# Nanobody variants against RNA polymerase III subunit RPC9

The starting design is a 120-residue nanobody (VHH) modelled against DNA-directed RNA polymerase III subunit RPC9 from Prostigmata, possibly a single domain of it. Nothing is measured in a lab: all structures and outcomes are computed predictions.

Target sequence: MDIVGNEKLLSNLEVLTILREMKSKKRIKEQKNVATIAYETCKYLEETPCKHQSAESVVNYLKVMKEKAFRLTKAEKLQILNQRPSTLIEVQLLIEENEERFSEEALNEMLAVVEETLPVGQIEENE

Starting nanobody: QVQLVESGGGLVQAGGSLRLSCAASGSISLFSKMGWYRQAPGKQREVVATSYRYGGTDYADSVKGRFTISRDNDKNTVDLQMNNLKPEDTADYYCRASERIRVGENYDYWGQGTQVTVSS

A model of the two together, with the target as the first chain:
């Protein structure tokens, strides 16, 4: 089957939302292979950064990325959103030709935007 | 350097509300994060809520749904709205602001604290 012109890139949060709806439907529960895949995929996604995200946090992330004008492709913005990199090496792995396209300072600013828009859940932090 | 001054503490009955405010002597838009911490007598200081420069927020599990942190960049304040207060919320509350130096390295500023007492 050709899927041309109707493809949409979805974030992990969007996929998780769709799969949760699908898991609740009777027709899907009756198809063992599909139900198993949906269940296992939900379990996987719930252990990724999207667990702590919301539609609001994703919109805010995209807004700030646009305001900073990092000239990233849509796919690169999506991969950064899904993986939530916290180190230079991590973000570099998600960006094609990053050394030719971005300074270390620009990559650090991308990491700052990620940290400052996409929550990871508050973990006890003591002095 | 930047000074942080907390206000709004006091005595309140359980179930009541208080609003804490942290006023900064400089622009809060320079801080990567600002937050509220608390220290009950005999306990270690713990994080309560964090507000990140670009809009992210995080809360301790014990206060989710009851406390709300907010920034006002024009007034250079970070507020903590505390609703449905419980006796276990009794503590000294401190404002913290962090300036990002580089990835993984921050410079921190602390306020002097404000006392919140919740009576049953």
């Amino acid at each position: 089957m050709d899927i041309v012109g109707n493809e949409k890139l979805l974030s992990n949060l969007e996929v998780l939302t769709i799969l949760r709806e699908m898991k609740s439907k009777k027709r899907i529960k009756e198809q063992k292979n599909v139900a198993t895949i949906a269940y296992e995929t939900c379990k996987y996604l719930e252990e990724t950064p999207c667990k702590h995200q919301s539609a609001e946090s994703v919109v805010n992330y995209l807004k700030v990325m646009k305001e900073k004008a990092f000239r990233l492709t849509k796919a690169e913005k999506l991969q950064i959103l899904n993986q939530r990199p916290s180190t230079l090496i991590e973000v570099q792995l998600l960006i094609e030709e990053n050394e030719e396209r971005f300074s270390e300072e620009a990559l650090n600013e991308m990491l700052a935007v990620v940290e400052e828009t996409l929550p990871v859940g508050q973990i006890e932090e003591n002095e | 350097q930047v000074q942080l001054v907390e206000s709004g503490g006091g005595l309140v009955q359980a179930g009541g509300s208080l609003r804490l405010s942290c006023a900064a002597s400089g622009s809060i838009s320079l801080f990567s994060k600002m937050g509220w911490y608390r220290q009950a007598p005999g306990k270690q200081r713990e994080v309560v809520a964090t507000s990140y420069r670009y809009g992210g927020t995080d809360y301790a599990d014990s206060v989710k749904g009851r406390f709300t942190i907010s920034r006002d960049n024009d007034k250079n304040t970070v507020d903590l709205q505390m609703n449905n207060l419980k006796p276990e919320d009794t503590a000294d509350y401190y404002c913290r602001a962090s300036e990002r130096i580089r990835v993984g390295e921050n410079y921190d500023y602390w306020g002097q604290g404000t006392q919140v007492t919740v009576s049953s």

Numbering is sequential along each chain rather than following an antibody scheme.

The nanobody sits on an acidic helix end and the loop that follows. In CDR2, Y52 and R53 lie against target E116, R53 forms a salt bridge with it, and G55 and G56 hydrogen-bond to its backbone. Y54 reaches target N60, V64, K68 and T117, while V47, T50 and D58 meet the loop around target Q122. In CDR3, R100 pairs with target E115 and E116, R96 pairs with E125, and V103 rests against N108.

Each variant is built on and compared with the parent sequence, meaning the best design so far.

## 1. T57N

The likely effect of T57N is that binding gets neither stronger nor weaker. Threonine and asparagine both only graze target P119 from this CDR2 position, so neither appears to contribute much. Framework V47 moves its contact from target Q122 to I123. The parent sequence stays.

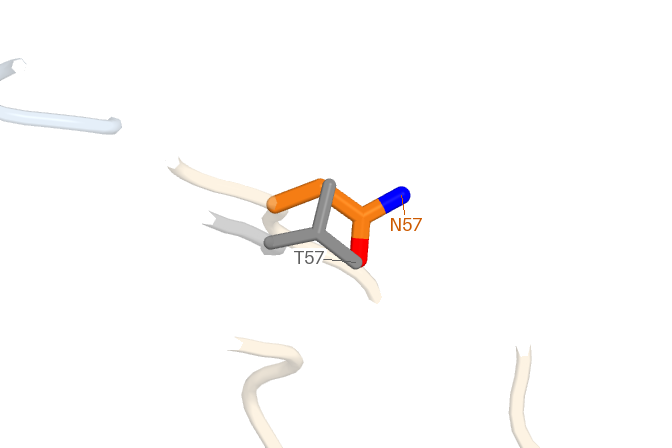
T57N, with no target residue near enough to draw; close-ups show the old side chain in gray, the new in orange and target residues in blue. Here and below, any dashes link polar atoms that lie close in one sampled model; some don't hold up in repeat predictions, and the text doesn't count them.

## 2. N106T

With N106T, predicted affinity matches that of the parent sequence. Neither side chain at this CDR3 position keeps a consistent contact with the target. Elsewhere, binder Y37 gains a hydrogen bond to target E125 and V47 leaves Q122. The replacement is not kept.

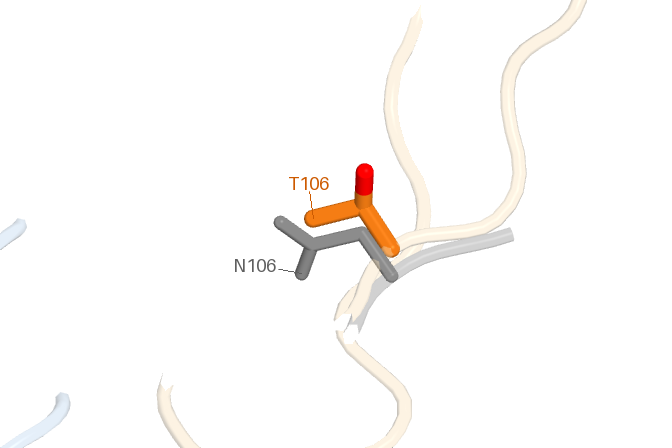
N106T, with no target residue close enough to show.

## 3. R53N and T57Y

In this model, R53N with T57Y appears to leave the nanobody worse at binding, and the complex cannot be placed reliably. Asparagine cannot reproduce the salt bridge from R53 to target E116, a plausible cause. A bulky tyrosine near target P119 could also interfere, and the two effects cannot be separated. Both are dropped.

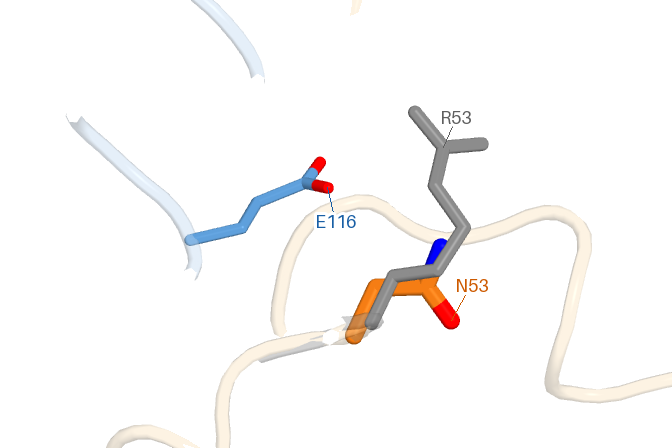
R53N beside target E116.

## 4. Y59R

Checked computationally, Y59R looks like a wash. The CDR2 tyrosine only brushes target Q122, whereas R59 hydrogen-bonds to it through the binder's backbone. That bond does not directly use arginine's charge and brings no evident gain, so Y59 stays.

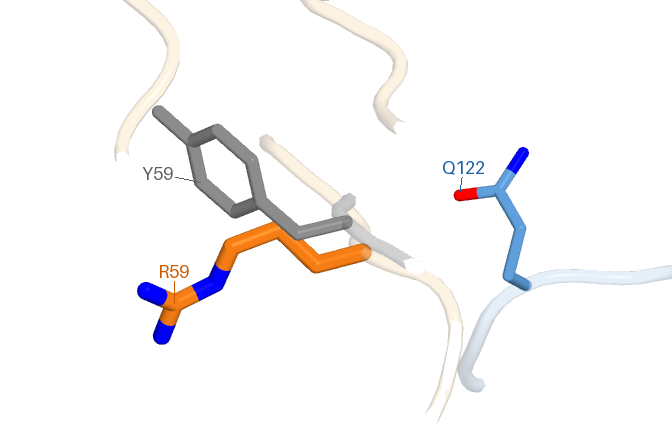
Y59R beside target Q122.

## 5. G56N

The predicted interface with G56N is likely better than that of the parent sequence. Glycine offers only a backbone hydrogen bond to target E116. Asparagine keeps it, adds hydrogen bonds to the backbone of E115 and L118, and nestles against E116 through P119. Helix ends expose backbone carbonyls, and a small, neutral amide probably suits this spot because it can satisfy them.

The pose also shifts. Binder K64 gains a hydrogen bond to the target G121 backbone and R96 a salt bridge with E127, while V47 loses Q122 and D58 loosens from G121. G56N joins the parent sequence.

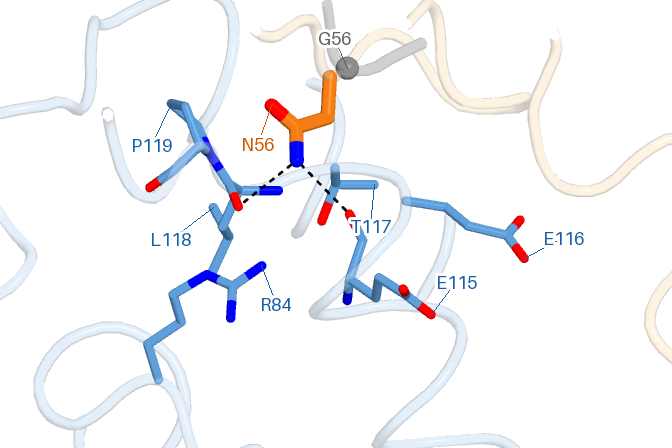
G56N among target R84 and E115 through P119.

## 6. Y52G

Y52G is predicted to give a much worse binder. The CDR2 tyrosine lies against target E115 and E116, and with glycine the model finds no dependable arrangement. Removing the ring probably empties part of the interface and may make the loop more flexible. Y52 stays.

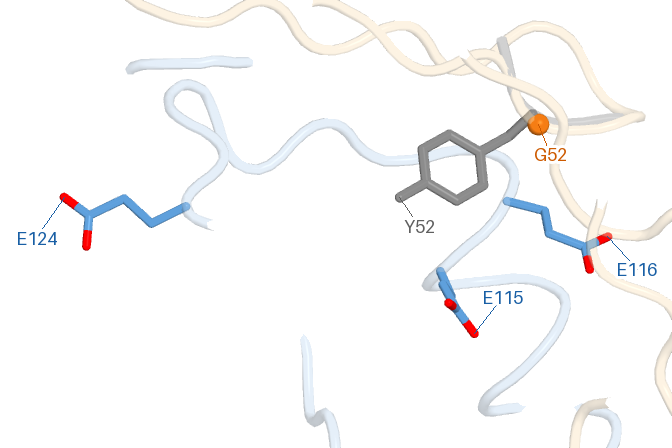
Y52G near target E115, E116 and E124.

## 7. Y52V

The likely effect of Y52V is that binding gets far weaker. Again the docking becomes uncertain. Valine is hydrophobic but short and branched, so the result suggests that covering target E115 and E116 takes something like tyrosine's reach and flat face. It is discarded.

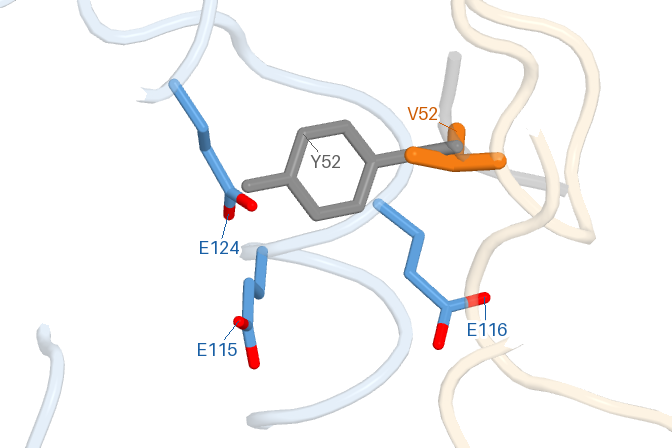
Y52V near target E115, E116 and E124.

## 8. Y52E and Y54H

With Y52E and Y54H, predicted affinity falls far below that of the parent sequence, and no clear binding mode remains. Y52E puts a negative charge where the ring met target E115 and E116. Y54H shrinks the ring that lies against target V64, E116 and T117. Either could be responsible, and neither is kept.

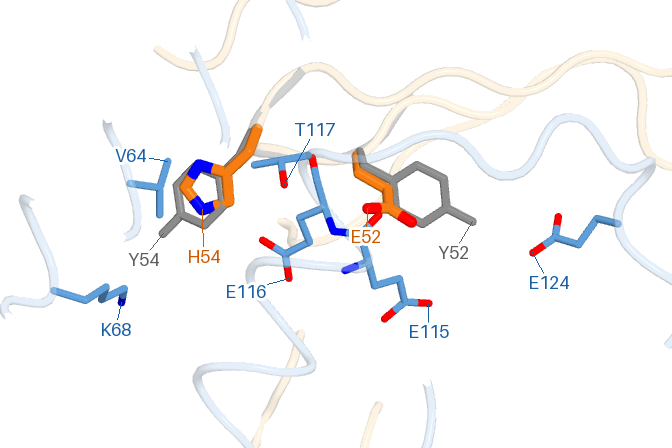
Y52E and Y54H laid onto the parent's pose, with target V64, K68, E115, E116, T117 and E124.

## 9. V103Q

In this model, V103Q appears to leave the nanobody no better or worse at binding. The CDR3 valine rests against target N108, while the longer, polar glutamine just skims E105. Binder Y54 also loses its backbone hydrogen bond to target E116. Neither contact seems essential here, and V103 stays.

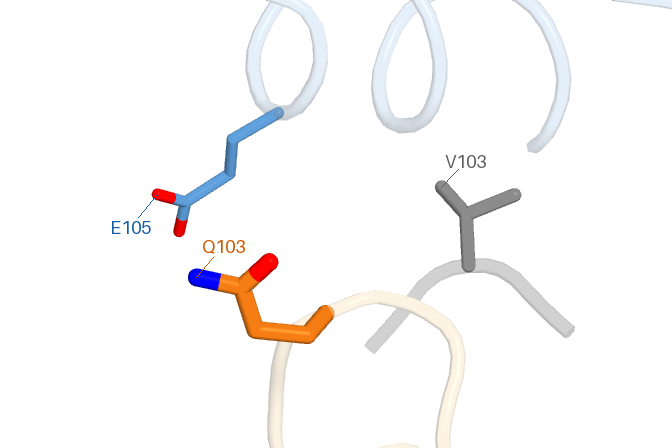
V103Q beside target E105, with the parent laid onto the new pose.

## 10. N56E

Checked computationally, N56E looks like a major downgrade, with no trustworthy placement on the target. Asparagine can donate hydrogen bonds to the backbone of target E115 and L118. Glutamate's side chain cannot, is longer, and brings negative charge to an acidic patch, any of which could explain the loss. N56 stays.

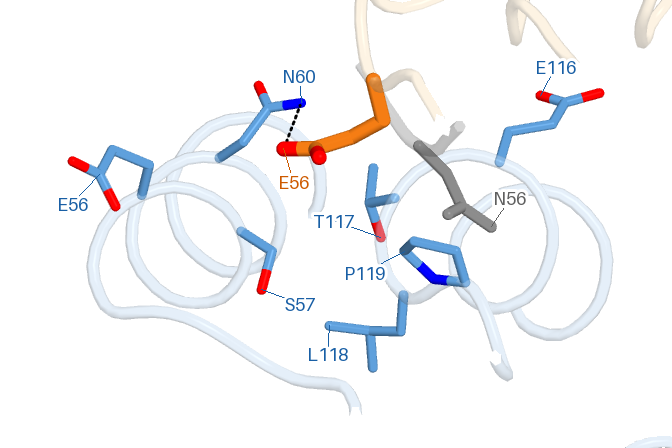
Binder N56E with target E56, S57, N60 and E116 through P119.

## 11. Y54F

The predicted interface with Y54F is likely far worse than that of the parent sequence, and its geometry is unresolved. Phenylalanine lacks only the hydroxyl, so the parent's ring contacts with target V64, E116 and T117 do not explain the drop. The hydrogen bond from Y54 to target K68 in the starting design hints at a role for that hydroxyl, though the bond is not seen in the current parent. Y54 stays.

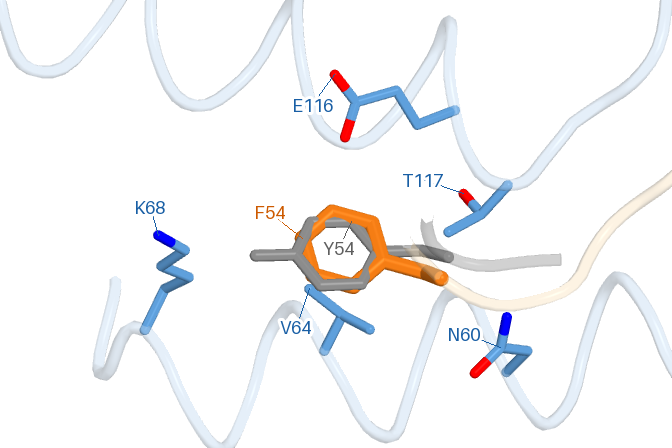
Y54F among target N60, V64, K68, E116 and T117.

## 12. G55K

G55K brings no predicted change in binding. Glycine hydrogen-bonds to the backbone of target E116, while lysine only grazes N60 and E116, forming no salt bridge. Binder Y54 trades its backbone bond to E116 for one to N60, and Y37 and R96 gain polar contacts with target E125. These changes may offset one another. G55 stays.

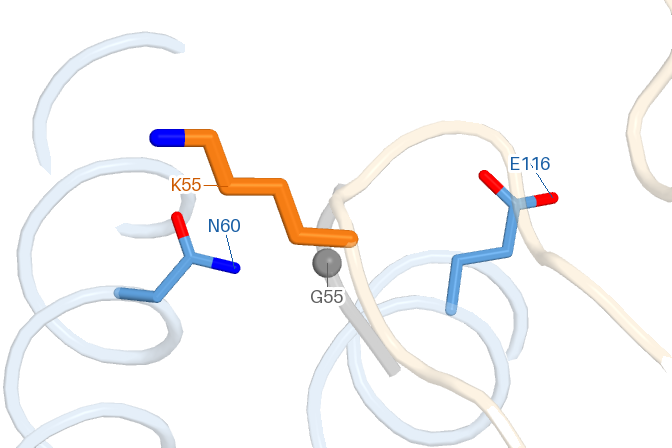
G55K beside target N60 and E116.

## 13. Y54L and N56D

The likely effect of Y54L with N56D is that binding gets much weaker. The model cannot settle on a complex. Leucine removes the ring and hydroxyl near target V64 and T117. Aspartate keeps asparagine's size but presents a negative charge to the backbone of target E115 and L118. Both fit earlier losses at these positions, but their shares are unknown. Both are dropped.

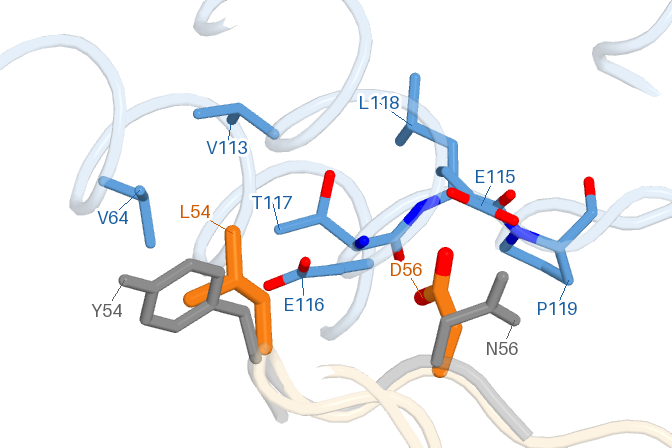
Y54L and N56D laid onto the parent's pose, with target V64, V113 and E115 through P119.

## 14. T57I and R100W

With T57I and R100W, predicted affinity rises relative to the parent sequence. Position 57 goes from grazing target P119 to making no lasting contact. In CDR3, R100 gives up a salt bridge with target E115, and tryptophan spreads across N108, L111, A112 and E115. Binder V103 shifts its packing from N108 to L111 and gains a backbone hydrogen bond to N108.

Covering this partly hydrophobic helix face with a broad ring is a plausible source of the gain, but neither replacement is tested alone. Both enter the parent sequence.

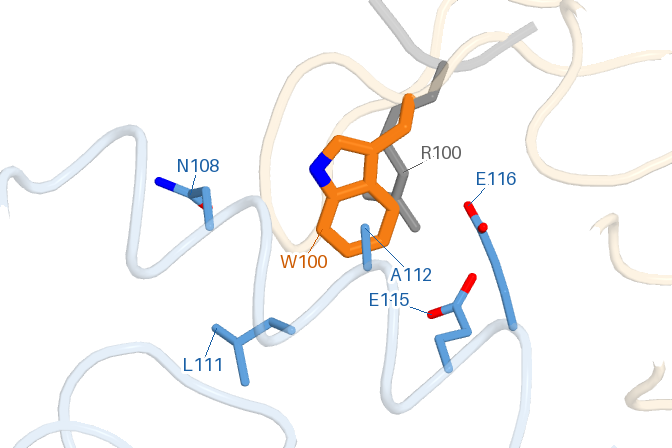
R100W with target N108, L111, A112, E115 and E116.

## 15. Y54P

In this model, Y54P appears to leave the nanobody far worse at binding, without a credible docked position. Proline removes the aromatic side chain lying against target V64, E116 and T117. It also restricts the backbone, which may distort the CDR2 turn. It is not kept.

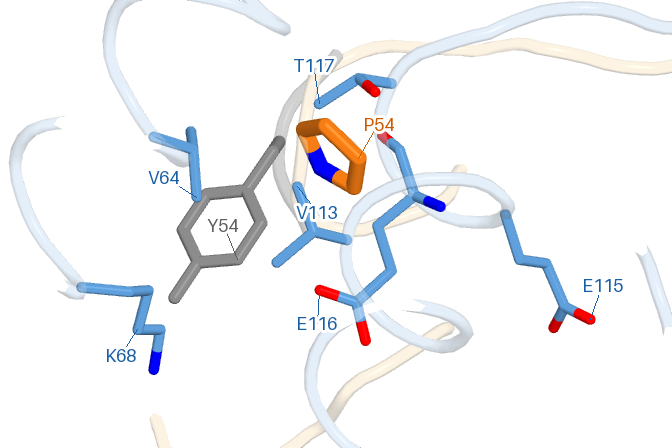
Y54P laid onto the parent's pose, with target V64, K68, V113, E115, E116 and T117.

## 16. D58E

Checked computationally, D58E looks like an upgrade. The CDR2 aspartate hardly reaches target G121 and I123. Glutamate lies against P119 and I123 and hydrogen-bonds to the backbone of V120 and G121. The charge is unchanged, so the extra methylene probably helps by bringing the carboxylate within reach of the loop's backbone amides. D58E joins the parent sequence.

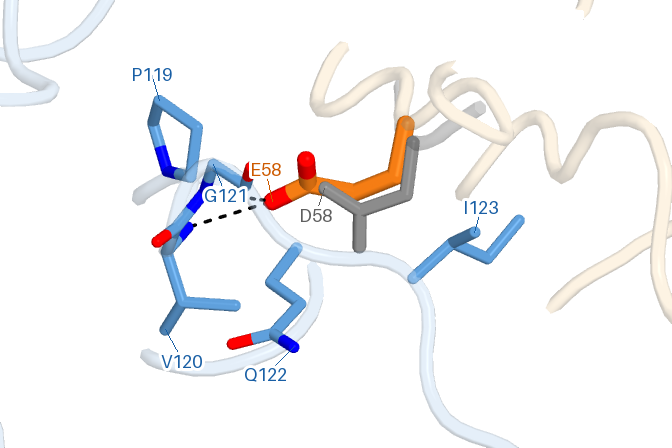
D58E beside target P119 through I123.

## 17. Y54S

The predicted interface with Y54S is likely much worse than that of the parent sequence, and the placement is unreliable. In this parent, Y54 lies against target V64, E116 and T117 and hydrogen-bonds to K68. Serine has a hydroxyl but is probably too short for either job. Together with Y54F, this suggests that both ring and hydroxyl matter. Y54 stays.

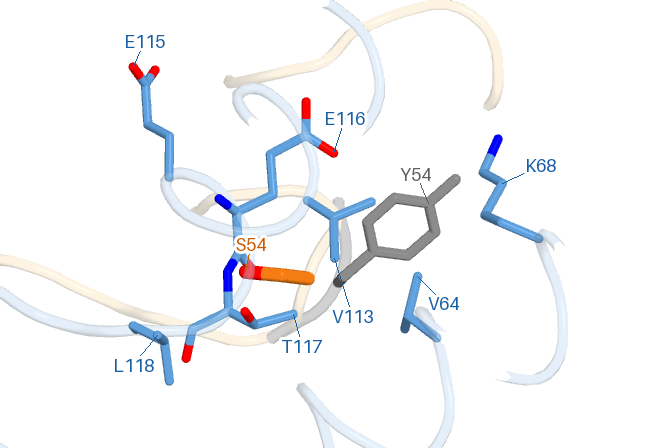
Y54S laid onto the parent's pose, with target V64, K68, V113 and E115 through L118.

## The resulting design

The best design is variant 16, carrying G56N, T57I, D58E and R100W. It is predicted to bind far better than the starting design, and its interface is modelled with confidence.

Final nanobody: QVQLVESGGGLVQAGGSLRLSCAASGSISLFSKMGWYRQAPGKQREVVATSYRYGNIEYADSVKGRFTISRDNDKNTVDLQMNNLKPEDTADYYCRASEWIRVGENYDYWGQGTQVTVSS

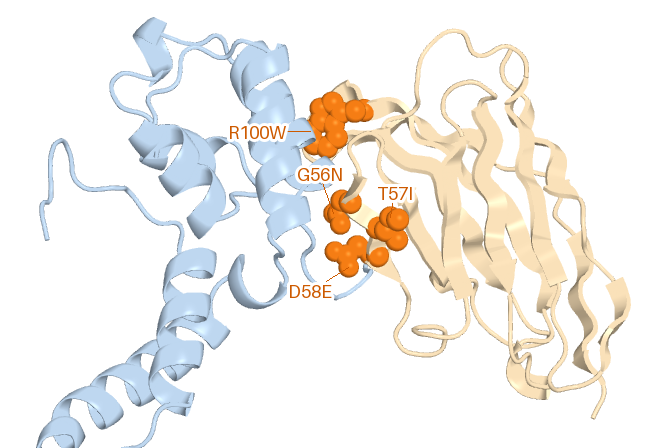
The final complex, with the target in pale blue, the binder in pale orange and side chains that differ from the start as orange spheres.

## What the predictions favor against RPC9

The predictions favor a CDR2 fitted closely around the helix end at target E115 to T117. That means tyrosine at binder position 52 to cover E115 and E116, and tyrosine at 54 to lie against V64 and reach K68. Position 56 does best with asparagine, a neutral donor to the target backbone, and 58 with glutamate, long enough to reach the V120 and G121 backbone. R53 retains its salt bridge with E116, though its importance is not tested alone.

In CDR3, the favored design sets W100 and V103 against the helix face around target N108 and L111, with R96 paired to E125. The tryptophan's benefit is seen only together with T57I.

The changes to avoid are shrinking Y52, replacing Y54 even with phenylalanine, and putting an acid at 56. Single replacements tried at binder positions 55, 57, 59, 103 and 106 make little predicted difference. The favored changes mostly add close packing and hydrogen bonds to the target backbone, while the added positive charges tried bring no predicted gain despite the acidic surface.